Student: The target is a Lactobacillaceae protein annotated as HMG-I and HMG-Y, DNA-binding regulatory protein, TetR.

Target sequence: MGRKKSFNTDDVLSQIGQIFIKKGYNGTSLDDIVECTGLLRGSLYATFGSKQGMFISALKLSLERSNNQLKWGLLIVAMLEVTSRNKKVYDIVQAWYVEHQNEKIAEKIGLELLKHSGLIE

Starting minibinder: HSKEKLNKKGRENLRKKFKVFDYDFVKAVKNAIKNTKDPKERKRLEEALKILDKLRPTLENAIENVEFEEDFLLILKEMPAEIMKKAE

Co-folded model of the target and the binder:
Amino acid sequence: MGRKKSFNTDDVLSQIGQIFIKKGYNGTSLDDIVECTGLLRGSLYATFGSKQGMFISALKLSLERSNNQLKWGLLIVAMLEVTSRNKKVYDIVQAWYVEHQNEKIAEKIGLELLKHSGLIE
Amino acid sequence: HSKEKLNKKGRENLRKKFKVFDYDFVKAVKNAIKNTKDPKERKRLEEALKILDKLRPTLENAIENVEFEEDFLLILKEMPAEIMKKAE
Repeated sequence: MGRKKSFNTDDVLSQIGQIFIKKGYNGTSLDDIVECTGLLRGSLYATFGSKQGMFISALKLSLERSNNQLKWGLLIVAMLEVTSRNKKVYDIVQAWYVEHQNEKIAEKIGLELLKHSGLIE
Repeated sequence: HSKEKLNKKGRENLRKKFKVFDYDFVKAVKNAIKNTKDPKERKRLEEALKILDKLRPTLENAIENVEFEEDFLLILKEMPAEIMKKAE
């Protein structure tokens, strides 16, 4: 068990999710991810495939775990920066939206955007 | 402009650099295997070759997916130490 496995994948994805929420998708560099996770670039690519793969994996984990802080932050980043340019992320967010569209999602997004911006707590 | 995104030519240059890295790493490790008298170190070096074989598809995928040439060059710079650590 874990003789040189230096990380828990879910913990790493939570750290990756947090930096994407803080700096946005386009504003997050590979260096930022290295710094926040402590993982080497090769390990990140071996595990997640790409920066897109890192974002997708963090988003999927947040949706599976129903972690509200990561979930809403990553959904907001995805909608603002990523879905217009990335089919895989678009499909994930669209599937989630269709599943939840009867839960006053526009109002929830508005509130979470205000929190994300720091205008409310 | 060190922040220019990779184009098709840039990715082809990375493929060539990866082929050189792959050849050089394998050659260096095989030479070390021949020269070491420590059975534990020989086994570690043999494991390093197996780890590279498993990582080769990942590195080829990284060439196609990195945004900047510098990101991949740093992956290659870090890779020998990473492989040898995993081989422990």

Tutor: All structures and outcomes here are computed predictions, not measurements, and real binding may differ.

Student: What does Val66Tyr do to the binder?

Tutor: Predicted binding is reduced. Val66 sits in a loop against the target's Tyr45, and the mutant cannot be placed reliably. Tyrosine may be too bulky there.

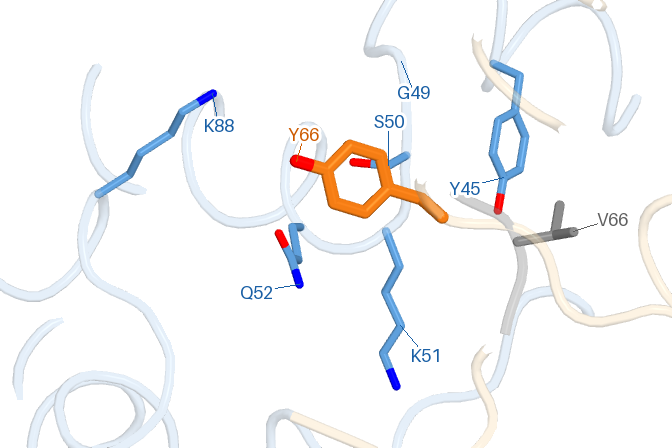
Val66Tyr overlaid on the earlier pose, with the old side chain gray, the new one orange and target residues, including Tyr45 and Lys51, blue. Here and below, any dashes link polar atoms that lie close in one sampled model; the text goes by what most predictions agree on, which may be fewer bonds.

Student: What about Asp71Met with Glu82Asn?

Tutor: The pair is expected to reduce affinity. In the binder's third helix, Asp71 touches target Leu30, while Glu82 meets target Leu40 and Gly42 and hydrogen-bonds to Ser43. No dependable complex emerges, and neither substitution can be blamed alone.

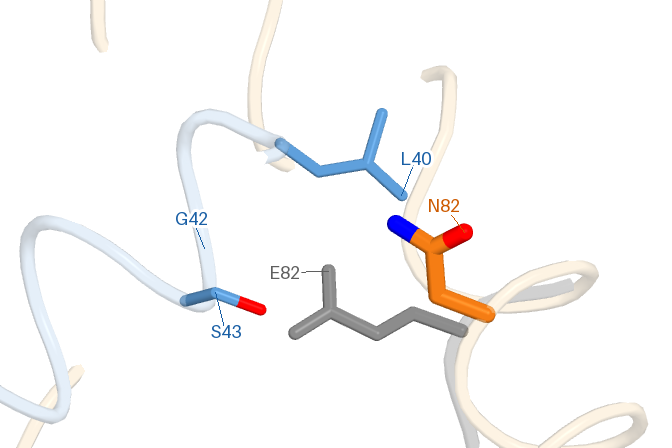
Glu82Asn overlaid on the earlier pose, beside target Leu40, Gly42 and Ser43.

Student: And Glu78Val?

Tutor: This mutant is less likely to bind, by the model. Glu78, in the third helix, forms a salt bridge with target Arg41 and a hydrogen bond to its backbone. Valine's side chain can make neither, which may explain the uncertain placement.

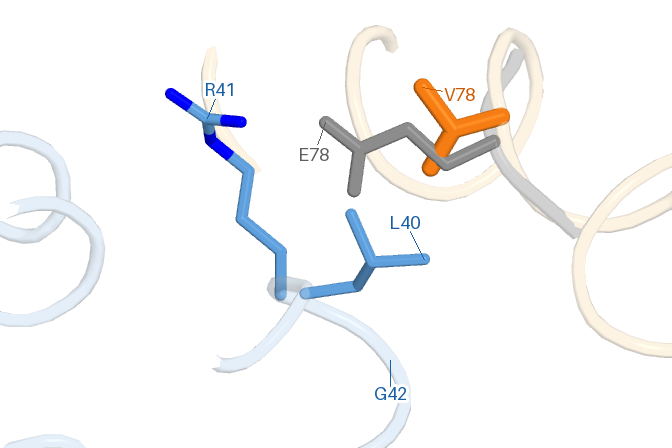
Glu78Val overlaid on the earlier pose, near target Leu40, Arg41 and Gly42.

Student: How does Glu82Ile fare?

Tutor: Predicted binding is greatly improved, and this mutant replaces the start as the current lead. Isoleucine gives up the hydrogen bonds to target Ser43 and the contact with Leu40, and rests against Gly42 and Ser43. A nonpolar side chain probably covers this patch without the cost of burying a charge.

Other contacts shift too. Binder Lys3 gains a salt bridge to target Asp31, and binder Leu55 and Thr58 now meet target Ala46 and Gly49, respectively. The binder loses Asn61's hydrogen bond to target Gly49, Asn65's contact with target Ser50 and Glu67's salt bridge to target Lys51.

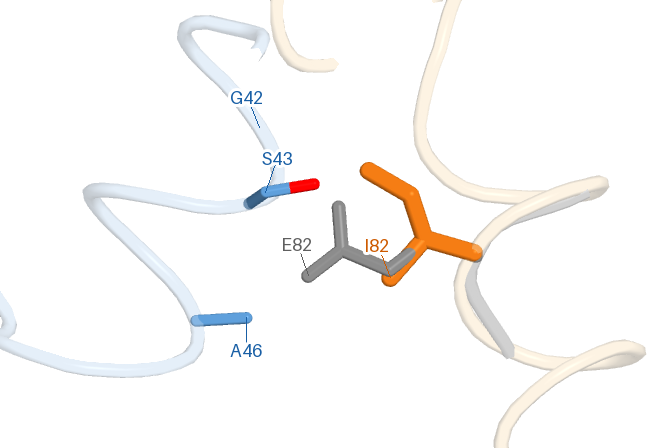
Glu82Ile near target Gly42, Ser43 and Ala46, with the old binder overlaid on the new pose.

Student: What happens with Asp53Glu and Glu64Tyr together?

Tutor: They are expected to enhance affinity, and both join the current lead. Neither of these second-helix positions holds a steady contact with the target before or after, so the contacts don't explain the gain or show which substitution matters.

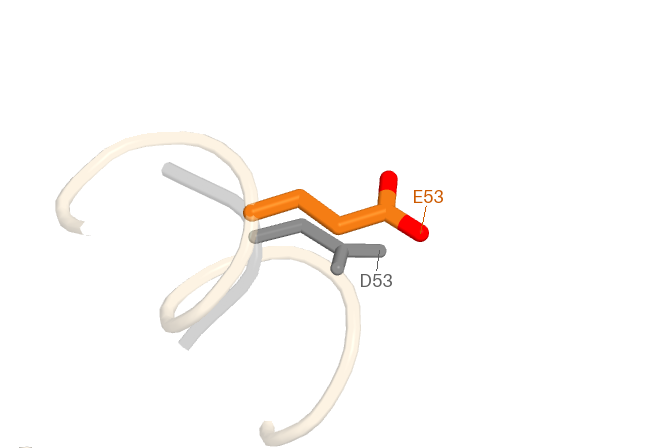
Asp53Glu, with no target residue near enough to be drawn.

Student: What does Val66Tyr do in this background?

Tutor: Predicted binding is sharply reduced. Valine still lies against target Tyr45, and tyrosine again leaves no convincing arrangement, consistent with limited room at this loop.

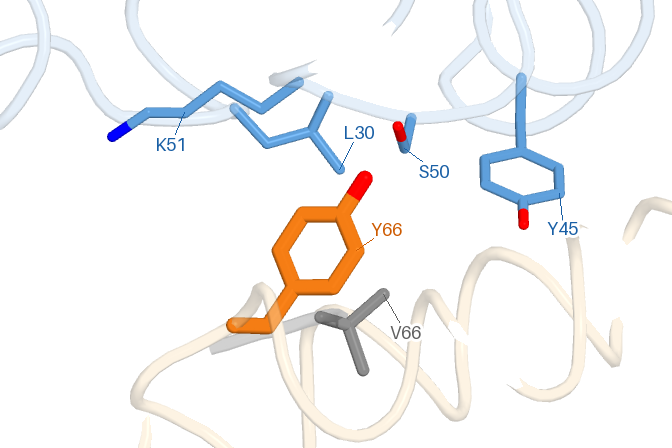
Val66Tyr with target Leu30, Tyr45, Ser50 and Lys51.

Student: And Ile75Thr?

Tutor: By the model, it is far less likely to bind. Ile75, in the third helix, nestles against target Arg41, Gly42 and Tyr45. The mutant's position is unresolved, perhaps because the smaller, more polar threonine fills that space poorly.

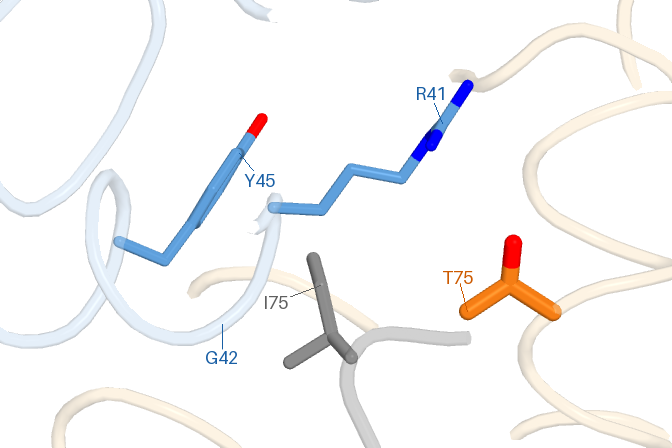
Ile75Thr overlaid on the earlier pose, beside target Arg41, Gly42 and Tyr45.

Student: What about Ile75Lys?

Tutor: It is expected to reduce affinity greatly, and gives no reliable complex. Lysine would put a positive charge near target Arg41 where isoleucine offers nonpolar packing. Both mutants suggest that this position needs a hydrophobic side chain.

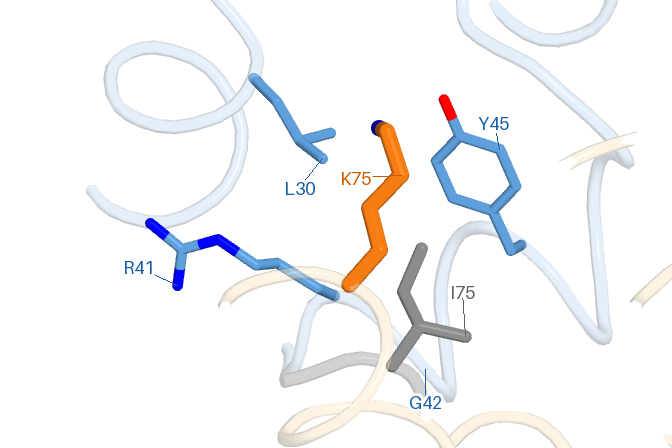
Ile75Lys overlaid on the earlier pose, near target Leu30, Arg41, Gly42 and Tyr45.

Student: How does Met79Tyr compare with the current lead?

Tutor: Predicted binding is much reduced. Met79, also in the third helix, touches target Gly42; tyrosine keeps that contact and reaches Ala46 as well. The contacts alone don't account for the loss, though a rigid ring may fit less comfortably than flexible methionine.

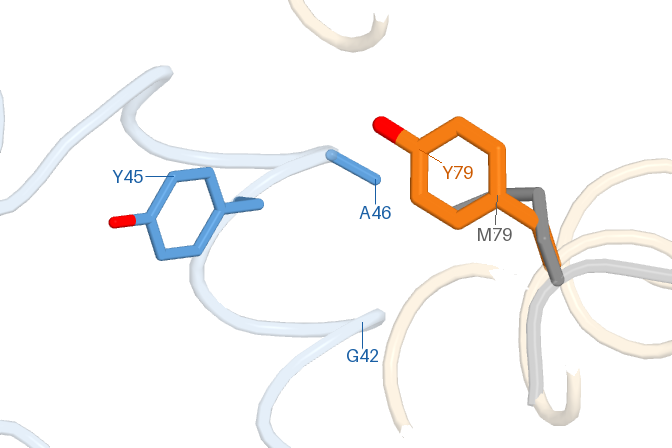
Met79Tyr with target Gly42, Tyr45 and Ala46.

Student: And Leu74Lys?

Tutor: The model makes this mutant far less likely to bind and cannot place it with confidence. Leu74 leans from the third helix onto target Arg41, so lysine probably trades a nonpolar contact for repulsion between positive charges.

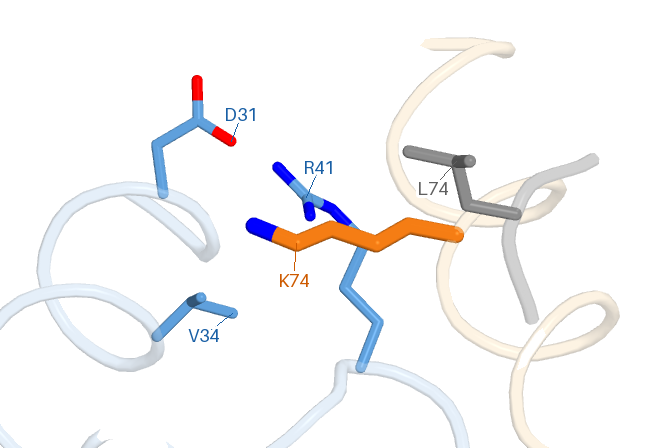
Leu74Lys overlaid on the earlier pose, near target Asp31, Val34 and Arg41.

Student: What does Ile82Ser do?

Tutor: It is expected to reduce affinity substantially. Isoleucine covers target Gly42 and Ser43, whereas serine yields no trustworthy arrangement. It is probably too small and polar to cover that patch.

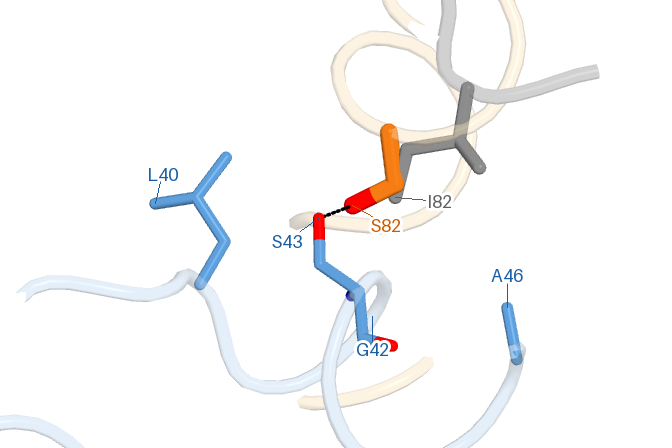
Ile82Ser with target Leu40, Gly42, Ser43 and Ala46.

Student: What about Asp71Arg?

Tutor: Predicted binding is greatly reduced. In the current lead, Asp71 touches target Leu30 and Arg41 and forms a salt bridge with the latter, despite lying near the target's negative Asp31. Arginine might suit Asp31, but would presumably repel Arg41, and the mutant's placement is uncertain.

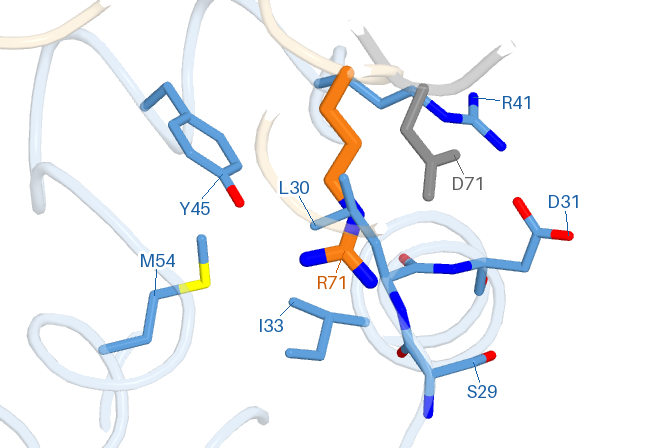
Asp71Arg overlaid on the earlier pose, with target residues including Leu30, Asp31 and Arg41.

Student: How do Leu55Val and Asn65Leu fare together?

Tutor: This mutant is much less likely to bind, by the model, and has no clear bound position. In the second helix, Leu55 touches target Ala46 and Asn65 hydrogen-bonds to target Tyr45. Valine has less reach, and leucine's side chain cannot hydrogen-bond; either or both could matter.

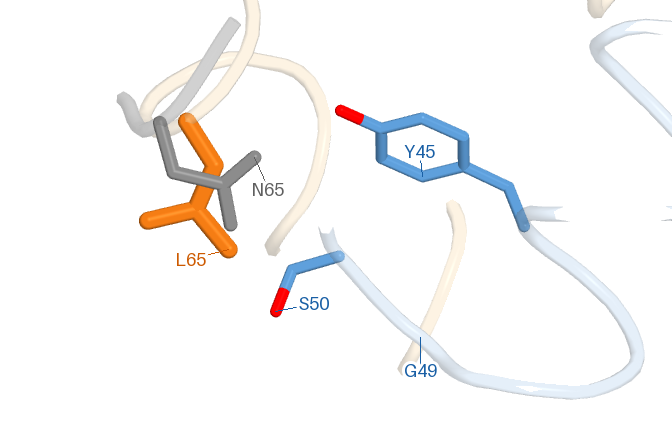
Asn65Leu with target Tyr45, Gly49 and Ser50.

Student: And Glu78Asn with Met79Gly?

Tutor: Predicted binding is strongly reduced, with no dependable complex. Glu78 lies against target Leu40 and hydrogen-bonds to the backbone of Arg41 and Gly42, while binder Met79 touches that same glycine. Asparagine may fall short, and glycine removes packing and can loosen a helix, but their effects can't be separated.

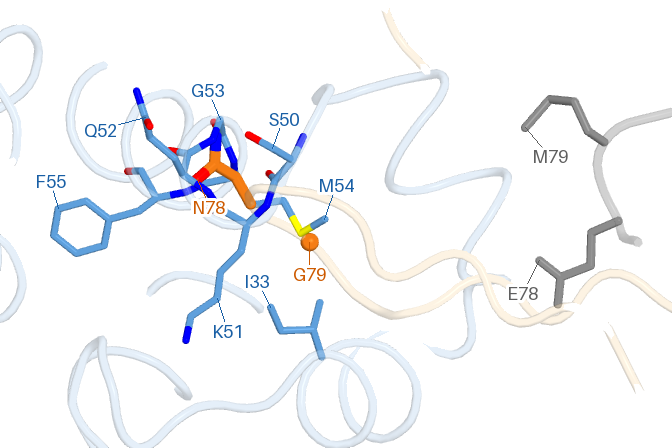
Glu78Asn and Met79Gly overlaid on the earlier pose, with target residues including Ile33, Ser50 and Lys51.

Student: What does Ile82Leu do?

Tutor: It is expected to reduce affinity. Leucine keeps the contact with target Gly42 but loses Ser43. The two side chains are equally large and both nonpolar, so shape seems to matter, with isoleucine branching closer to the backbone.

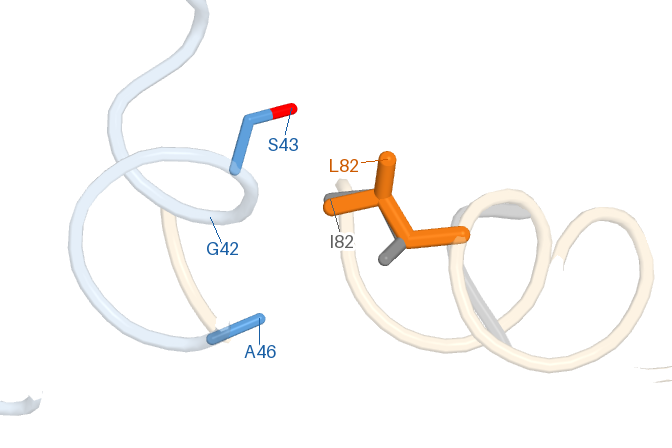
Ile82Leu with target Gly42, Ser43 and Ala46.

Student: What about Asn65Asp?

Tutor: This mutant is more likely to bind, by the model, and becomes the current lead. Aspartate keeps the hydrogen bond to target Tyr45, settles against Tyr45 and Ser50, and adds a hydrogen bond to the backbone of target Lys51. Both carboxylate oxygens accept hydrogen bonds, which plausibly lets it engage the tyrosine hydroxyl and a backbone NH together.

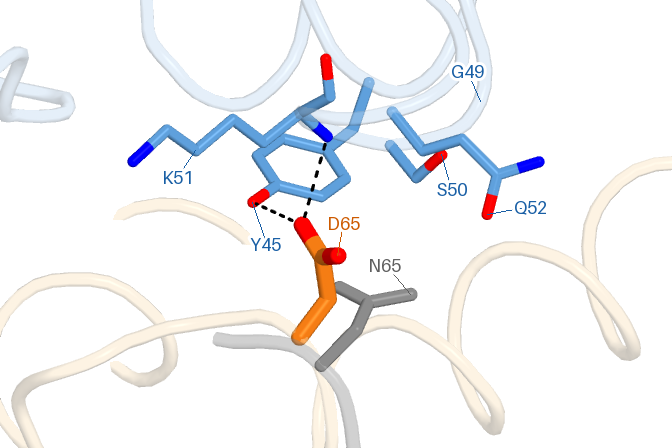
Asn65Asp with target residues including Tyr45, Ser50 and Lys51.

Student: And Lys86Tyr?

Tutor: Predicted binding is essentially unchanged, so the substitution is not kept. Lys86, late in the third helix, only grazes target Ala46. Tyrosine rests more fully against it, and binder Lys3 gains a salt bridge to target Asp31, but these additions bring no clear benefit.

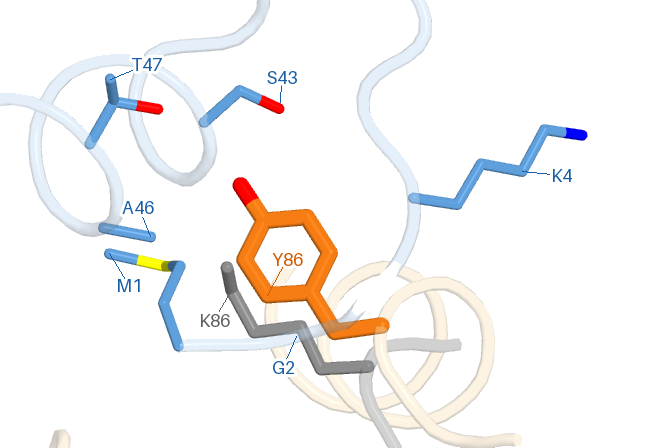
Lys86Tyr with target residues including Ser43, Ala46 and Thr47.

Student: Which design is best overall?

Tutor: The one carrying Asp53Glu, Glu64Tyr, Asn65Asp and Glu82Ile. Its predicted binding is greatly improved over the start, and its interface is modelled with confidence.

Its sequence is: HSKEKLNKKGRENLRKKFKVFDYDFVKAVKNAIKNTKDPKERKRLEEALKILEKLRPTLENAIYDVEFEEDFLLILKEMPAIIMKKAE

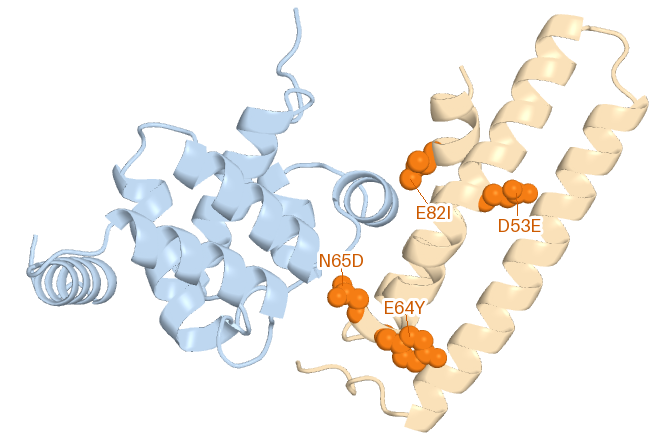
The whole final complex, with the target pale blue, the binder pale orange and side chains that differ from the start as orange spheres.

Student: What does this target want from a binder?

Tutor: The predictions favor well-fitted nonpolar side chains over the target's Arg41, Gly42, Ser43 and Tyr45. The binder supplies Leu74, Ile75, Met79 and Ile82 from its third helix and a compact Val66 from the loop, with isoleucine the best of those tried at 82. Its second helix adds packing through Leu55, Thr58 and Ala62, though none is tested alone.

They also favor acidic binder residues with specific partners: Asp65 for target Tyr45 and the Lys51 backbone, Asp71 for the charge of target Arg41, and Glu78 for the target backbone at Arg41 and Gly42. They disfavor positive charge at binder positions 71, 74 and 75, tyrosine at 66 or 79, valine at 78, and small polar side chains at 75 or 82.